Designing a nanobody against bacterial superoxide dismutase

The target was a bacterial superoxide dismutase: MKKPAFLSILWVIAATGTLWAAMPRADAHCQIPCGIYDDPVRFTQLEEHIATIEKSMKQIIDLADEAEHANQLVRWVMNKEDHAGQFADIVTAYFLQQRIKPAAKDDDMYNDYIEHVTLCHKMLVTVMKAKQTTDLAHCETLRALVAEFRETYFHEH

The starting nanobody, numbered sequentially along its chain, was: QVKLEESGGGLVQAGGSLRLSCAASGRTSIISITGWFRQTPGKERELVAAIRSSGGGIHYADSVKGRFTISRDNAKSTVYLQMNSLKPEDTAVYYCAAFNIKAGSPYWGPGTQVTVSS

The predicted pose of the binder on its target:
């Protein structure tokens, strides 16, 4: 007796449905497996803020000497200010205040704690410089710091 | 370092006029653009008008064109916003901002309240 194609279709649908249900890991209200799901979203947000800061710097540089359209320059300056502020808010309010737990010197996590705090401080100093200048090198430094922080935060090598 | 201070806000009837002043002190030579912004509670700050320090480069928001005039007095390091034909929807806190385009970050004044009664 041949197994009906019906059972093969049901098996495929169940496997597909299971994979689909496992894909949305960014939901903060998921079950226990989603307990840290907001962390990857925050890294994505940091990277998007850097890209927007960089775009704003390039537009300010390109338009700085034009005699007209003061509003365009003002908009790009305000956009850079806003996204630099949002970057700093994520680093302080989310990571430093809530996700990076203090560790005593005799705790096994002490070195990780110090490394994470040091990287967060470097990111805050660098984004302040990006906020205050149009030097594109600060965006390159920010990307490197976010990448290093992401790797050490998730223990990735 | 640039310090800004707004003045001239207050209560006025619809159809009335006010003149806001933004006095700059400190290293005023670094200012490339001065702008007037306004904010109502729960909303983002809105650019109302802007003027380049070098002359020319005047901009107005569509909602205030023909009613508001931005000008400057270089001798006093002061930028003005003349607001005519005021409407209740012009009610907001008005902020002055000074921009050094090469440095990027603006300097802000503390703001002045404008209230237009019907």
């Amino acid at each position: 007796m041949k197994k009906p194609a019906f059972l093969s279709i049901l098996w495929v649908i169940a496997a597909t449905g299971t994979l689909w249900a496992a894909m949305p890991r960014a939901d903060a209200h998921c079950q226990i497996p989603c307990g840290i799901y907001d962390d990857p979203v925050r890294f994505t947000q940091l990277e998007e803020h850097i890209a927007t800061i960089e775009k704003s710097m390039k537009q300010i540089i390109d338009l700085a000497d034009e005699a007209e359209h003061a509003n365009q320059l003002v908009r790009w300056v305000m956009n850079k200010e806003d996204h630099a502020g949002q970057f700093a808010d994520i680093v302080t309010a989310y990571f430093l205040q809530q996700r990076i737990k203090p560790a005593a010197k005799d705790d096994d996590m002490y070195n990780d704690y110090i490394e994470h705090v040091t990287l967060c401080h470097k990111m805050l100093v660098t984004v302040m410089k990006a906020k205050q200048t149009t030097d594109l090198a600060h965006c390159e430094t920010l990307r490197a710091l976010v990448a290093e922080f992401r790797e050490t935060y998730f223990h990735e090598h | 370092q640039v310090k800004l201070e707004e003045s001239g806000g207050g209560l006025v009837q619809a159809g009335g006029s006010l003149r806001l002043s933004c006095a700059a002190s400190g290293r005023t030579s670094i200012i490339s653009i001065t702008g007037w912004f306004r904010q109502t509670p729960g909303k983002e700050r809105e650019l109302v008008a802007a003027i380049r320090s070098s002359g020319g480069g005047i901009h107005y928001a569509d909602s205030v064109k023909g009613r508001f005039t931005i000008s400057r007095d270089n001798a006093k390091s002061t930028v003005y916003l003349q607001m005519n034909s005021l409407k209740p929807e012009d009610t907001a806190v008005y902020y002055c901002a000074a921009f050094n385009i090469k440095a990027g970050s603006p300097y802000w004044g503390p703001g002045t309240q404008v209230t237009v009664s019907s």

None of these nanobodies was made or assayed, so every structure and binding effect described here is a prediction.

Round 1 changed the nanobody's isoleucine 101 to serine, in CDR3, and the variant underperformed in silico. Ile101 had rested against the target's Ala64 and Leu73, whereas the serine version could not be placed reliably. Losing that hydrophobic contact may have been the cost.

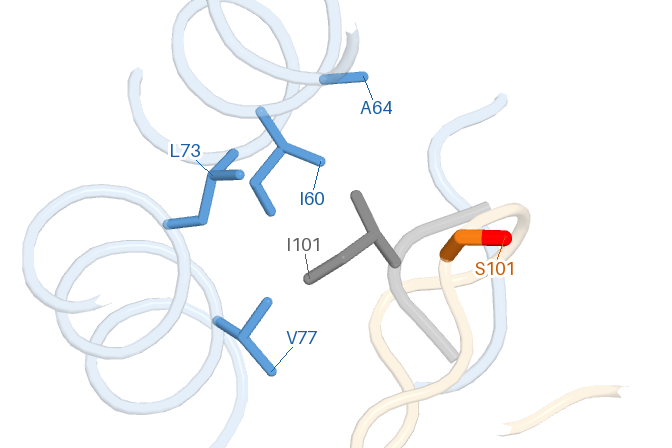
Isoleucine 101 (gray) to serine (orange), overlaid on the earlier pose, with target residues Ile60, Ala64, Leu73 and Val77 in blue. Only one of the repeated predictions is pictured each time, with dashes for its possible hydrogen bonds; the description keeps to bonds found in a majority of the models.

Round 2, alanine 50 to isoleucine in CDR2, was expected to reduce affinity. Ala50 had only grazed the target's Ala70, and no dependable binding pose emerged with isoleucine. Perhaps there was too little room for a branched side chain.

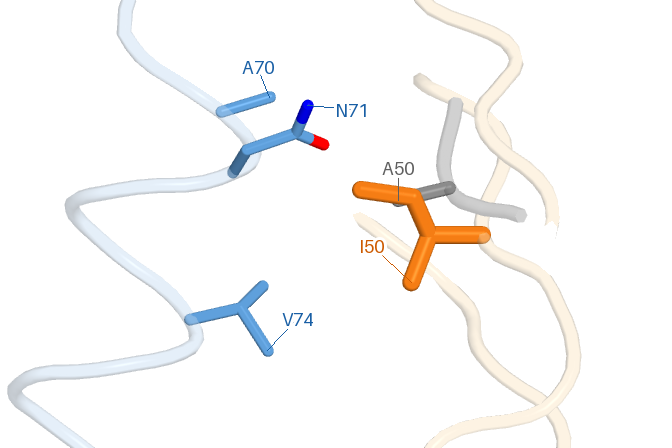
Alanine 50 to isoleucine, beside target Ala70, Asn71 and Val74.

In round 3, alanine 103 to serine in CDR3 also underperformed in silico. Ala103 had formed a backbone-to-backbone hydrogen bond with target Thr133, and the variant's position was uncertain. Serine offers the same backbone groups, so that contact did not explain the result.

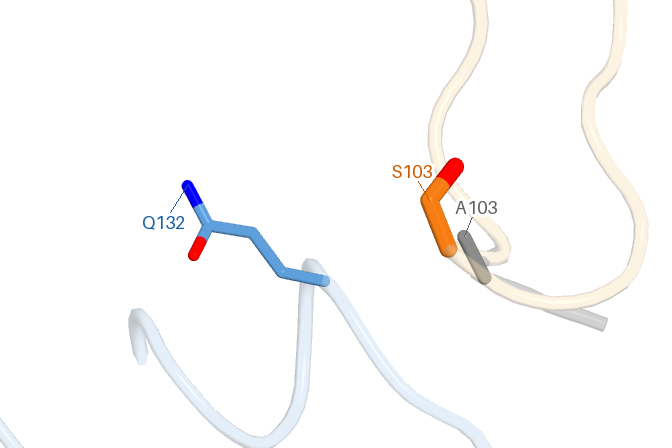
Alanine 103 to serine, overlaid on the earlier pose near target Gln132.

Round 4 changed serine 105 to proline in CDR3, which lowered predicted affinity. Ser105 had hydrogen-bonded to the target's Glu81 and the backbone of Lys131, while the proline variant found no convincing pose. Proline cannot donate a hydrogen bond and restricts the backbone, and either property could have mattered.

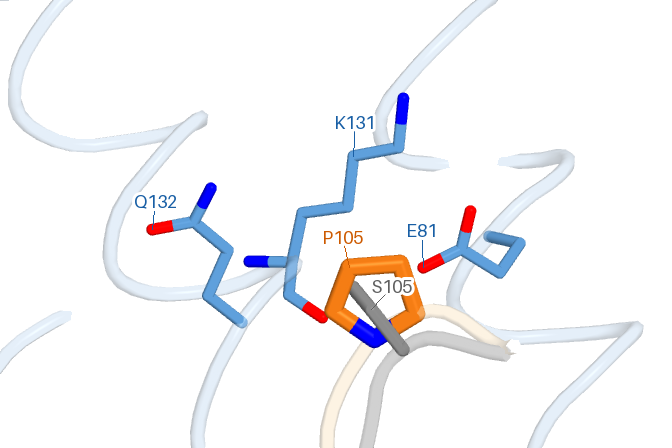
Serine 105 to proline, overlaid on the earlier pose with target Glu81, Lys131 and Gln132.

Round 5 changed serine 105 to lysine, which outperformed the starting sequence in silico and became the working design. Lys105 gave up serine's hydrogen bonds and only brushed target Val77 and Gln132, but the backbone of neighboring Gly104 gained a hydrogen bond to target Lys80. The loop may have settled more favorably, perhaps helped by a positive charge near the target's acidic Glu81.

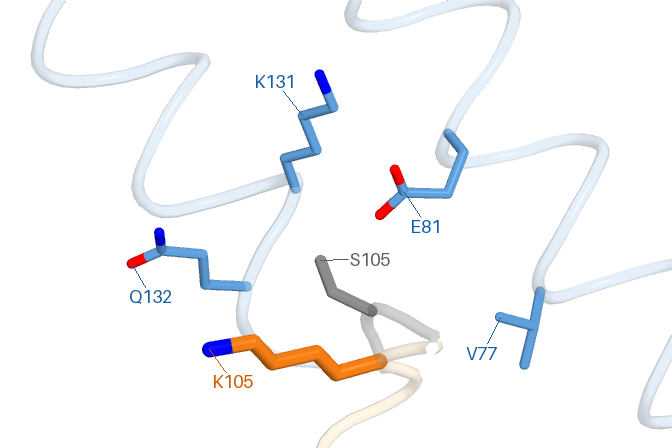
Serine 105 to lysine, among target Val77, Glu81, Lys131 and Gln132.

Round 6, proline 106 to serine in CDR3, was expected to enhance affinity and was carried forward. Pro106 had leaned on the target's Val77 and Glu81. Ser106 instead hydrogen-bonded to Glu81 through both backbone and side chain. A carboxylate is a good acceptor, so supplying the backbone NH and hydroxyl that proline lacks probably accounted for the gain.

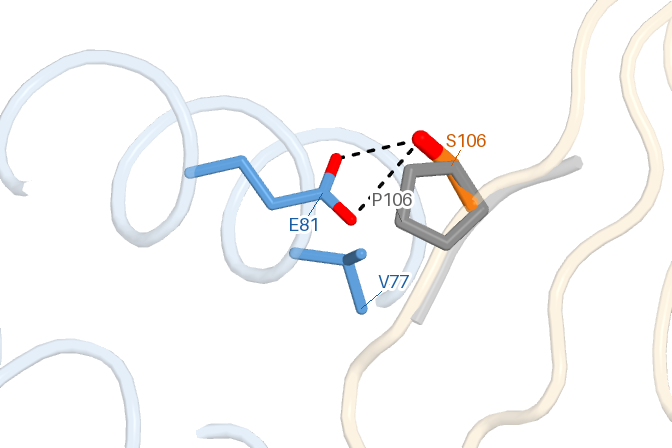
Proline 106 to serine, next to target Val77 and Glu81.

Round 7 tried isoleucine 101 to serine on this new background, and predicted affinity was about unchanged. Serine still reached target Leu73 but lost isoleucine's contact with Ala64. The revised CDR3 may have depended less on this side chain than it had in round 1. The working design kept Ile101.

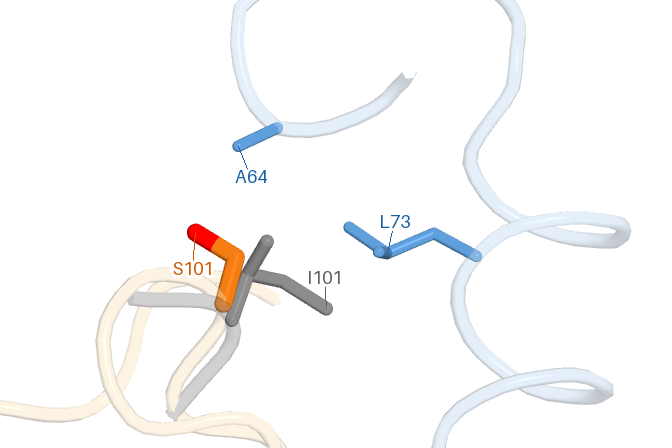
Isoleucine 101 to serine near target Ala64 and Leu73, with the earlier nanobody overlaid on the new pose.

In round 8, serine 106 to tyrosine underperformed in silico. The hydrogen bonds to target Glu81 disappeared, the tyrosine lay against Val77, and the nanobody shifted. Tyrosine also has a hydroxyl, but its ring probably held that group too far out to do serine's job.

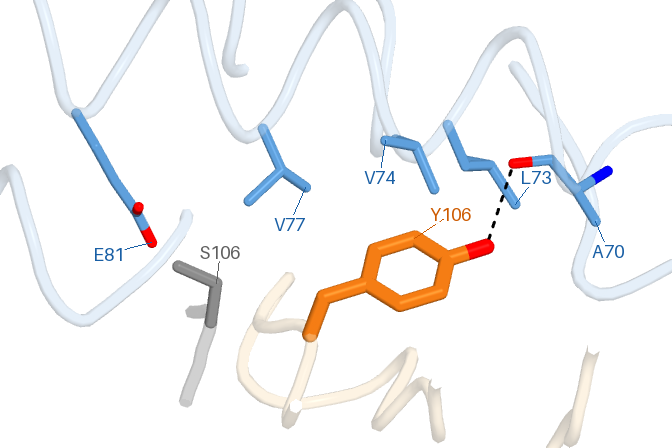
Serine 106 to tyrosine, with target Leu73, Val74, Val77 and Glu81.

Round 9 combined arginine 52 to leucine, in CDR2, with isoleucine 101 to serine, and was expected to reduce affinity sharply. Arg52 had hydrogen-bonded to the target backbone at Ala64 and Glu66 and touched Ala67, while Ile101 had met Ala64 and Leu73. The variant had no trustworthy pose. Leucine's side chain cannot form hydrogen bonds, a plausible liability, but that replacement was not tried alone.

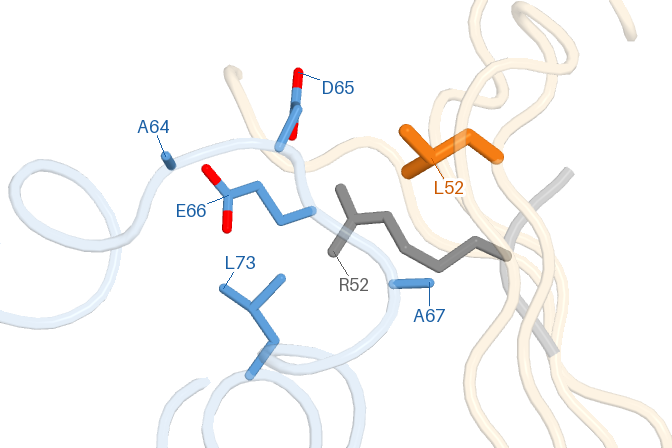
Arginine 52 to leucine, beside target Ala64, Asp65, Glu66 and Ala67.

Round 10, phenylalanine 99 to leucine in CDR3, underperformed by a wide margin in silico. Phe99 had covered Val74, Val77 and Met78 on a target helix, and leucine reached only the valines. Elsewhere, the nanobody's Ile33 lost contact with target Val74, and Arg52 lost its bonds to the target backbone. The larger ring seemed to fill this hydrophobic patch better and help seat the surrounding loops.

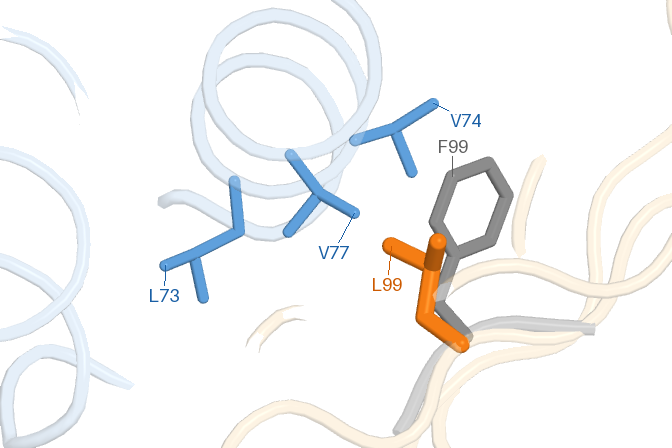
Phenylalanine 99 to leucine near target Leu73, Val74 and Val77, with the earlier nanobody overlaid on the new pose.

Round 11 changed serine 106 to asparagine, and predicted affinity fell steeply. Asn106 touched target Val77 and Glu81 without reproducing serine's hydrogen bonds to the glutamate. Polarity alone was apparently insufficient, perhaps because the longer amide had the wrong geometry.

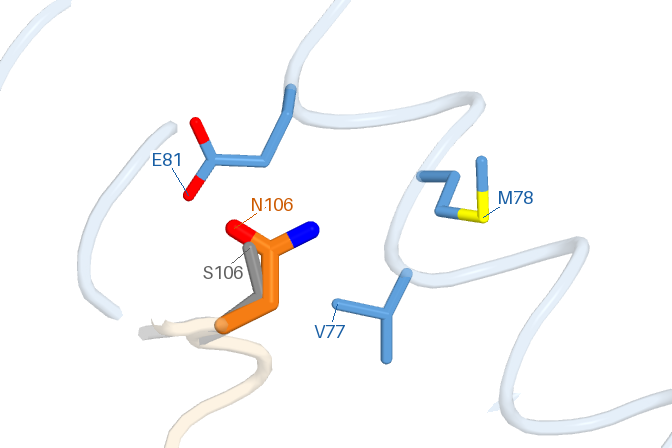
Serine 106 to asparagine, with target Val77, Met78 and Glu81.

In round 12, serine 106 to aspartate was likewise expected to reduce affinity greatly. The nanobody adopted a different pose, with Asp106 skimming target Asn71 and no longer bonded to Glu81. Repulsion between the aspartate and that glutamate was a likely cause.

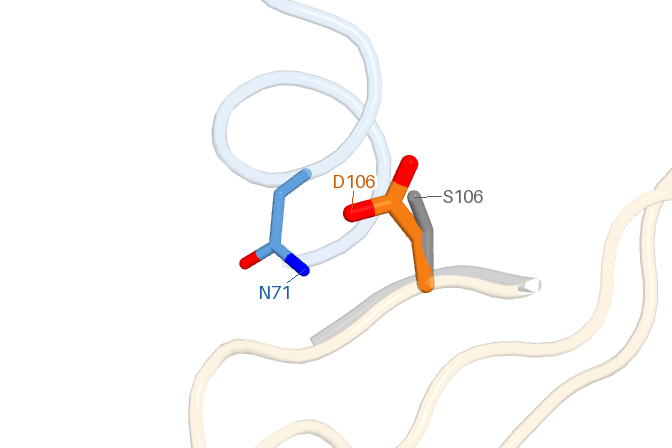
Serine 106 to aspartate near target Asn71, with the earlier nanobody overlaid on the new pose.

Round 13, glycine 104 to alanine in CDR3, underperformed badly in silico. Glycine's backbone hydrogen bond to target Lys80 gave way to glancing contacts with residues including Ile60, Val77, Lys80 and Thr133. The nanobody's Lys102 also lost its backbone bond to target Thr134, and Arg52 traded a bond to the backbone of Ala64 for one to that of Ala67. Even a methyl group seemed enough to disturb this closely fitted loop.

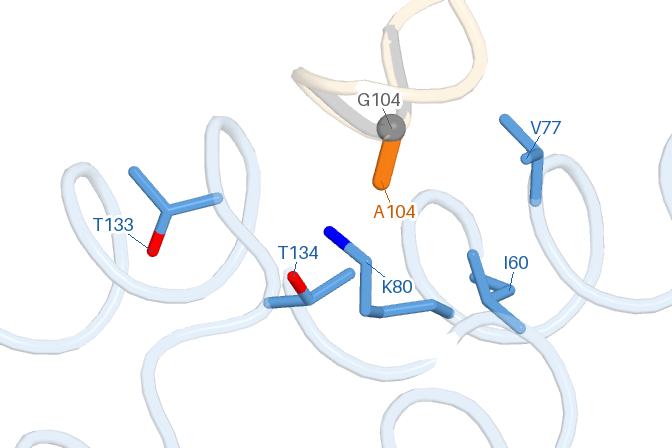
Glycine 104 to alanine among target Ile60, Val77, Lys80, Thr133 and Thr134, with the earlier nanobody overlaid on the new pose.

Round 14 changed glycine 104 to histidine, with another large drop in predicted affinity. Where glycine had bonded to target Lys80, the histidine variant could not be positioned with any certainty. Together with the alanine result, this suggested that the site needed glycine's small size or backbone freedom.

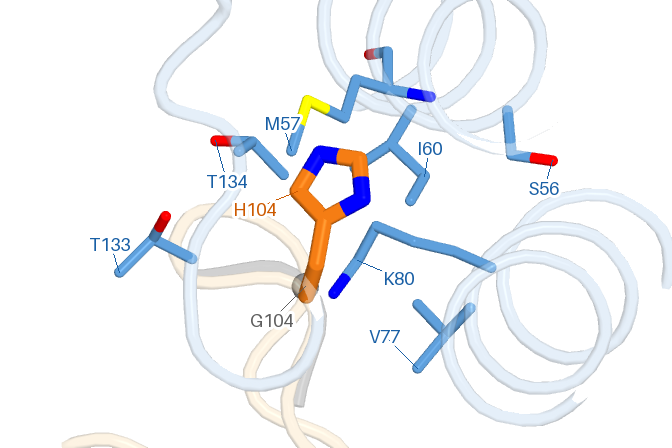
Glycine 104 to histidine, overlaid on the earlier pose with target Met57, Ile60, Val77, Lys80 and Thr133.

Round 15 paired phenylalanine 99 to leucine with alanine 103 to valine, and fell far behind the working design in silico. Val103 preserved alanine's backbone bonds to target Thr133 and Thr134. Leu99 again missed target Met78, and Ile33 again lost target Val74. Leucine alone had caused a large predicted drop in round 10, so valine's own effect remained unclear.

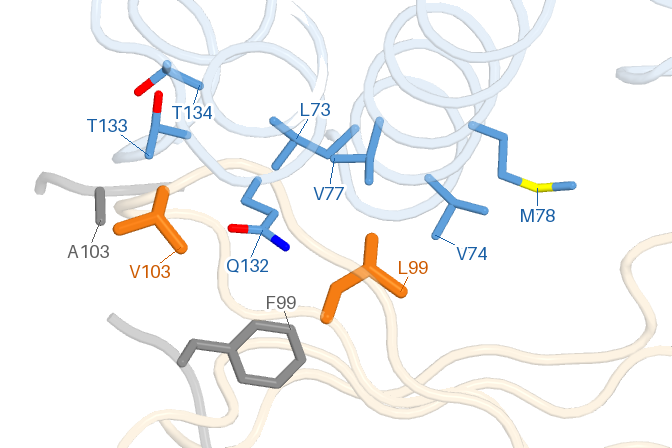
Phenylalanine 99 to leucine and alanine 103 to valine, with target Val74, Val77, Met78, Thr133 and Thr134.

In round 16, arginine 52 to tyrosine was expected to enhance affinity, and it joined the working design. Arginine had bonded to the target backbone at Ala64 and Glu66 and touched Ala67. Tyrosine bonded to the backbone at His69 and Ala70 and rested against Ala70. Its fairly rigid ring may have offered better packing while still allowing hydrogen bonds.

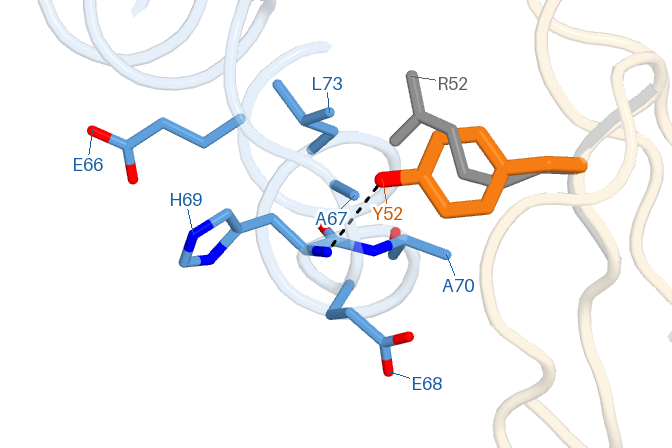
Arginine 52 to tyrosine near target Glu66, Ala67, His69 and Ala70, with the earlier nanobody overlaid on the new pose.

Round 17 combined isoleucine 33 to leucine, in CDR1, with histidine 59 to tyrosine, in CDR2. The pair outperformed the working design in silico and was kept. Ile33 had contacted target Ala70, Leu73 and Val74, whereas Leu33 only just reached Val74. Tyr59 retained histidine's contact with target Asn71 and added Ala70. Elsewhere, Phe37 gained contact with target Val74, Tyr52 exchanged its bonds to His69 and Ala70 for packing against Asp65 and Glu66, and Ile101 lost Ala64. Broader aromatic packing may have outweighed the losses, but neither replacement could be credited separately.

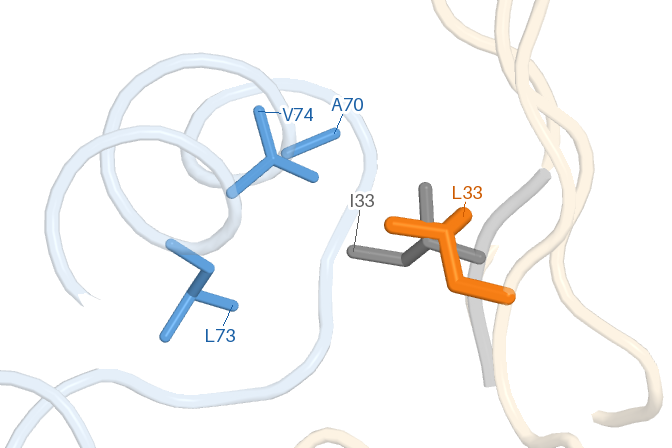
Isoleucine 33 to leucine, beside target Ala70, Leu73 and Val74.

The best design carried Leu33, Tyr52, Tyr59, Lys105 and Ser106. It far outperformed the starting nanobody in silico, and its interface was predicted with confidence.

Its sequence was: QVKLEESGGGLVQAGGSLRLSCAASGRTSIISLTGWFRQTPGKERELVAAIYSSGGGIYYADSVKGRFTISRDNAKSTVYLQMNSLKPEDTAVYYCAAFNIKAGKSYWGPGTQVTVSS

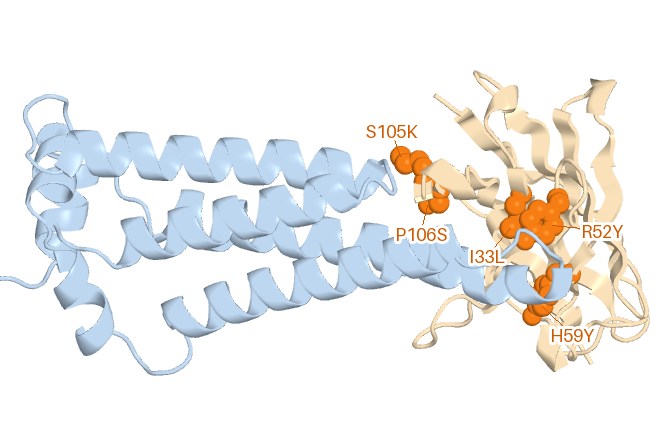
The whole final complex, with the target in pale blue, the nanobody in pale orange and the side chains that differ from the start as orange spheres.

Overall, the predictions favored a binder that covered the target's helical Leu73, Val74, Val77 and Met78 with hydrophobic side chains. Phe99 was central, joined by Ile101 and the framework residues Phe37 and Trp108. Toward target Asp65 through Asn71, they favored tyrosine at position 52, which in the final model both packed and hydrogen-bonded to the Glu66 backbone. Tyr59, Leu47 and the Gly56 backbone also met this stretch, although Tyr59 was assessed only together with Leu33.

In CDR3, the predictions favored close backbone hydrogen bonding, from Lys102 and Ala103 to the target's Thr133–Thr134 loop and from Gly104 to Lys80. Target Glu81 was best served by a small donor, serine, at 106, and by lysine at 105, which formed a salt bridge with it in the final model. The predictions argued against adding a side chain at 104, shrinking Phe99 to leucine, placing proline at 105 or 106, or giving 106 a larger or acidic side chain. Isoleucine at 50 and serine at 103 were also disfavored in the starting design, and serine at 101 was neutral at best.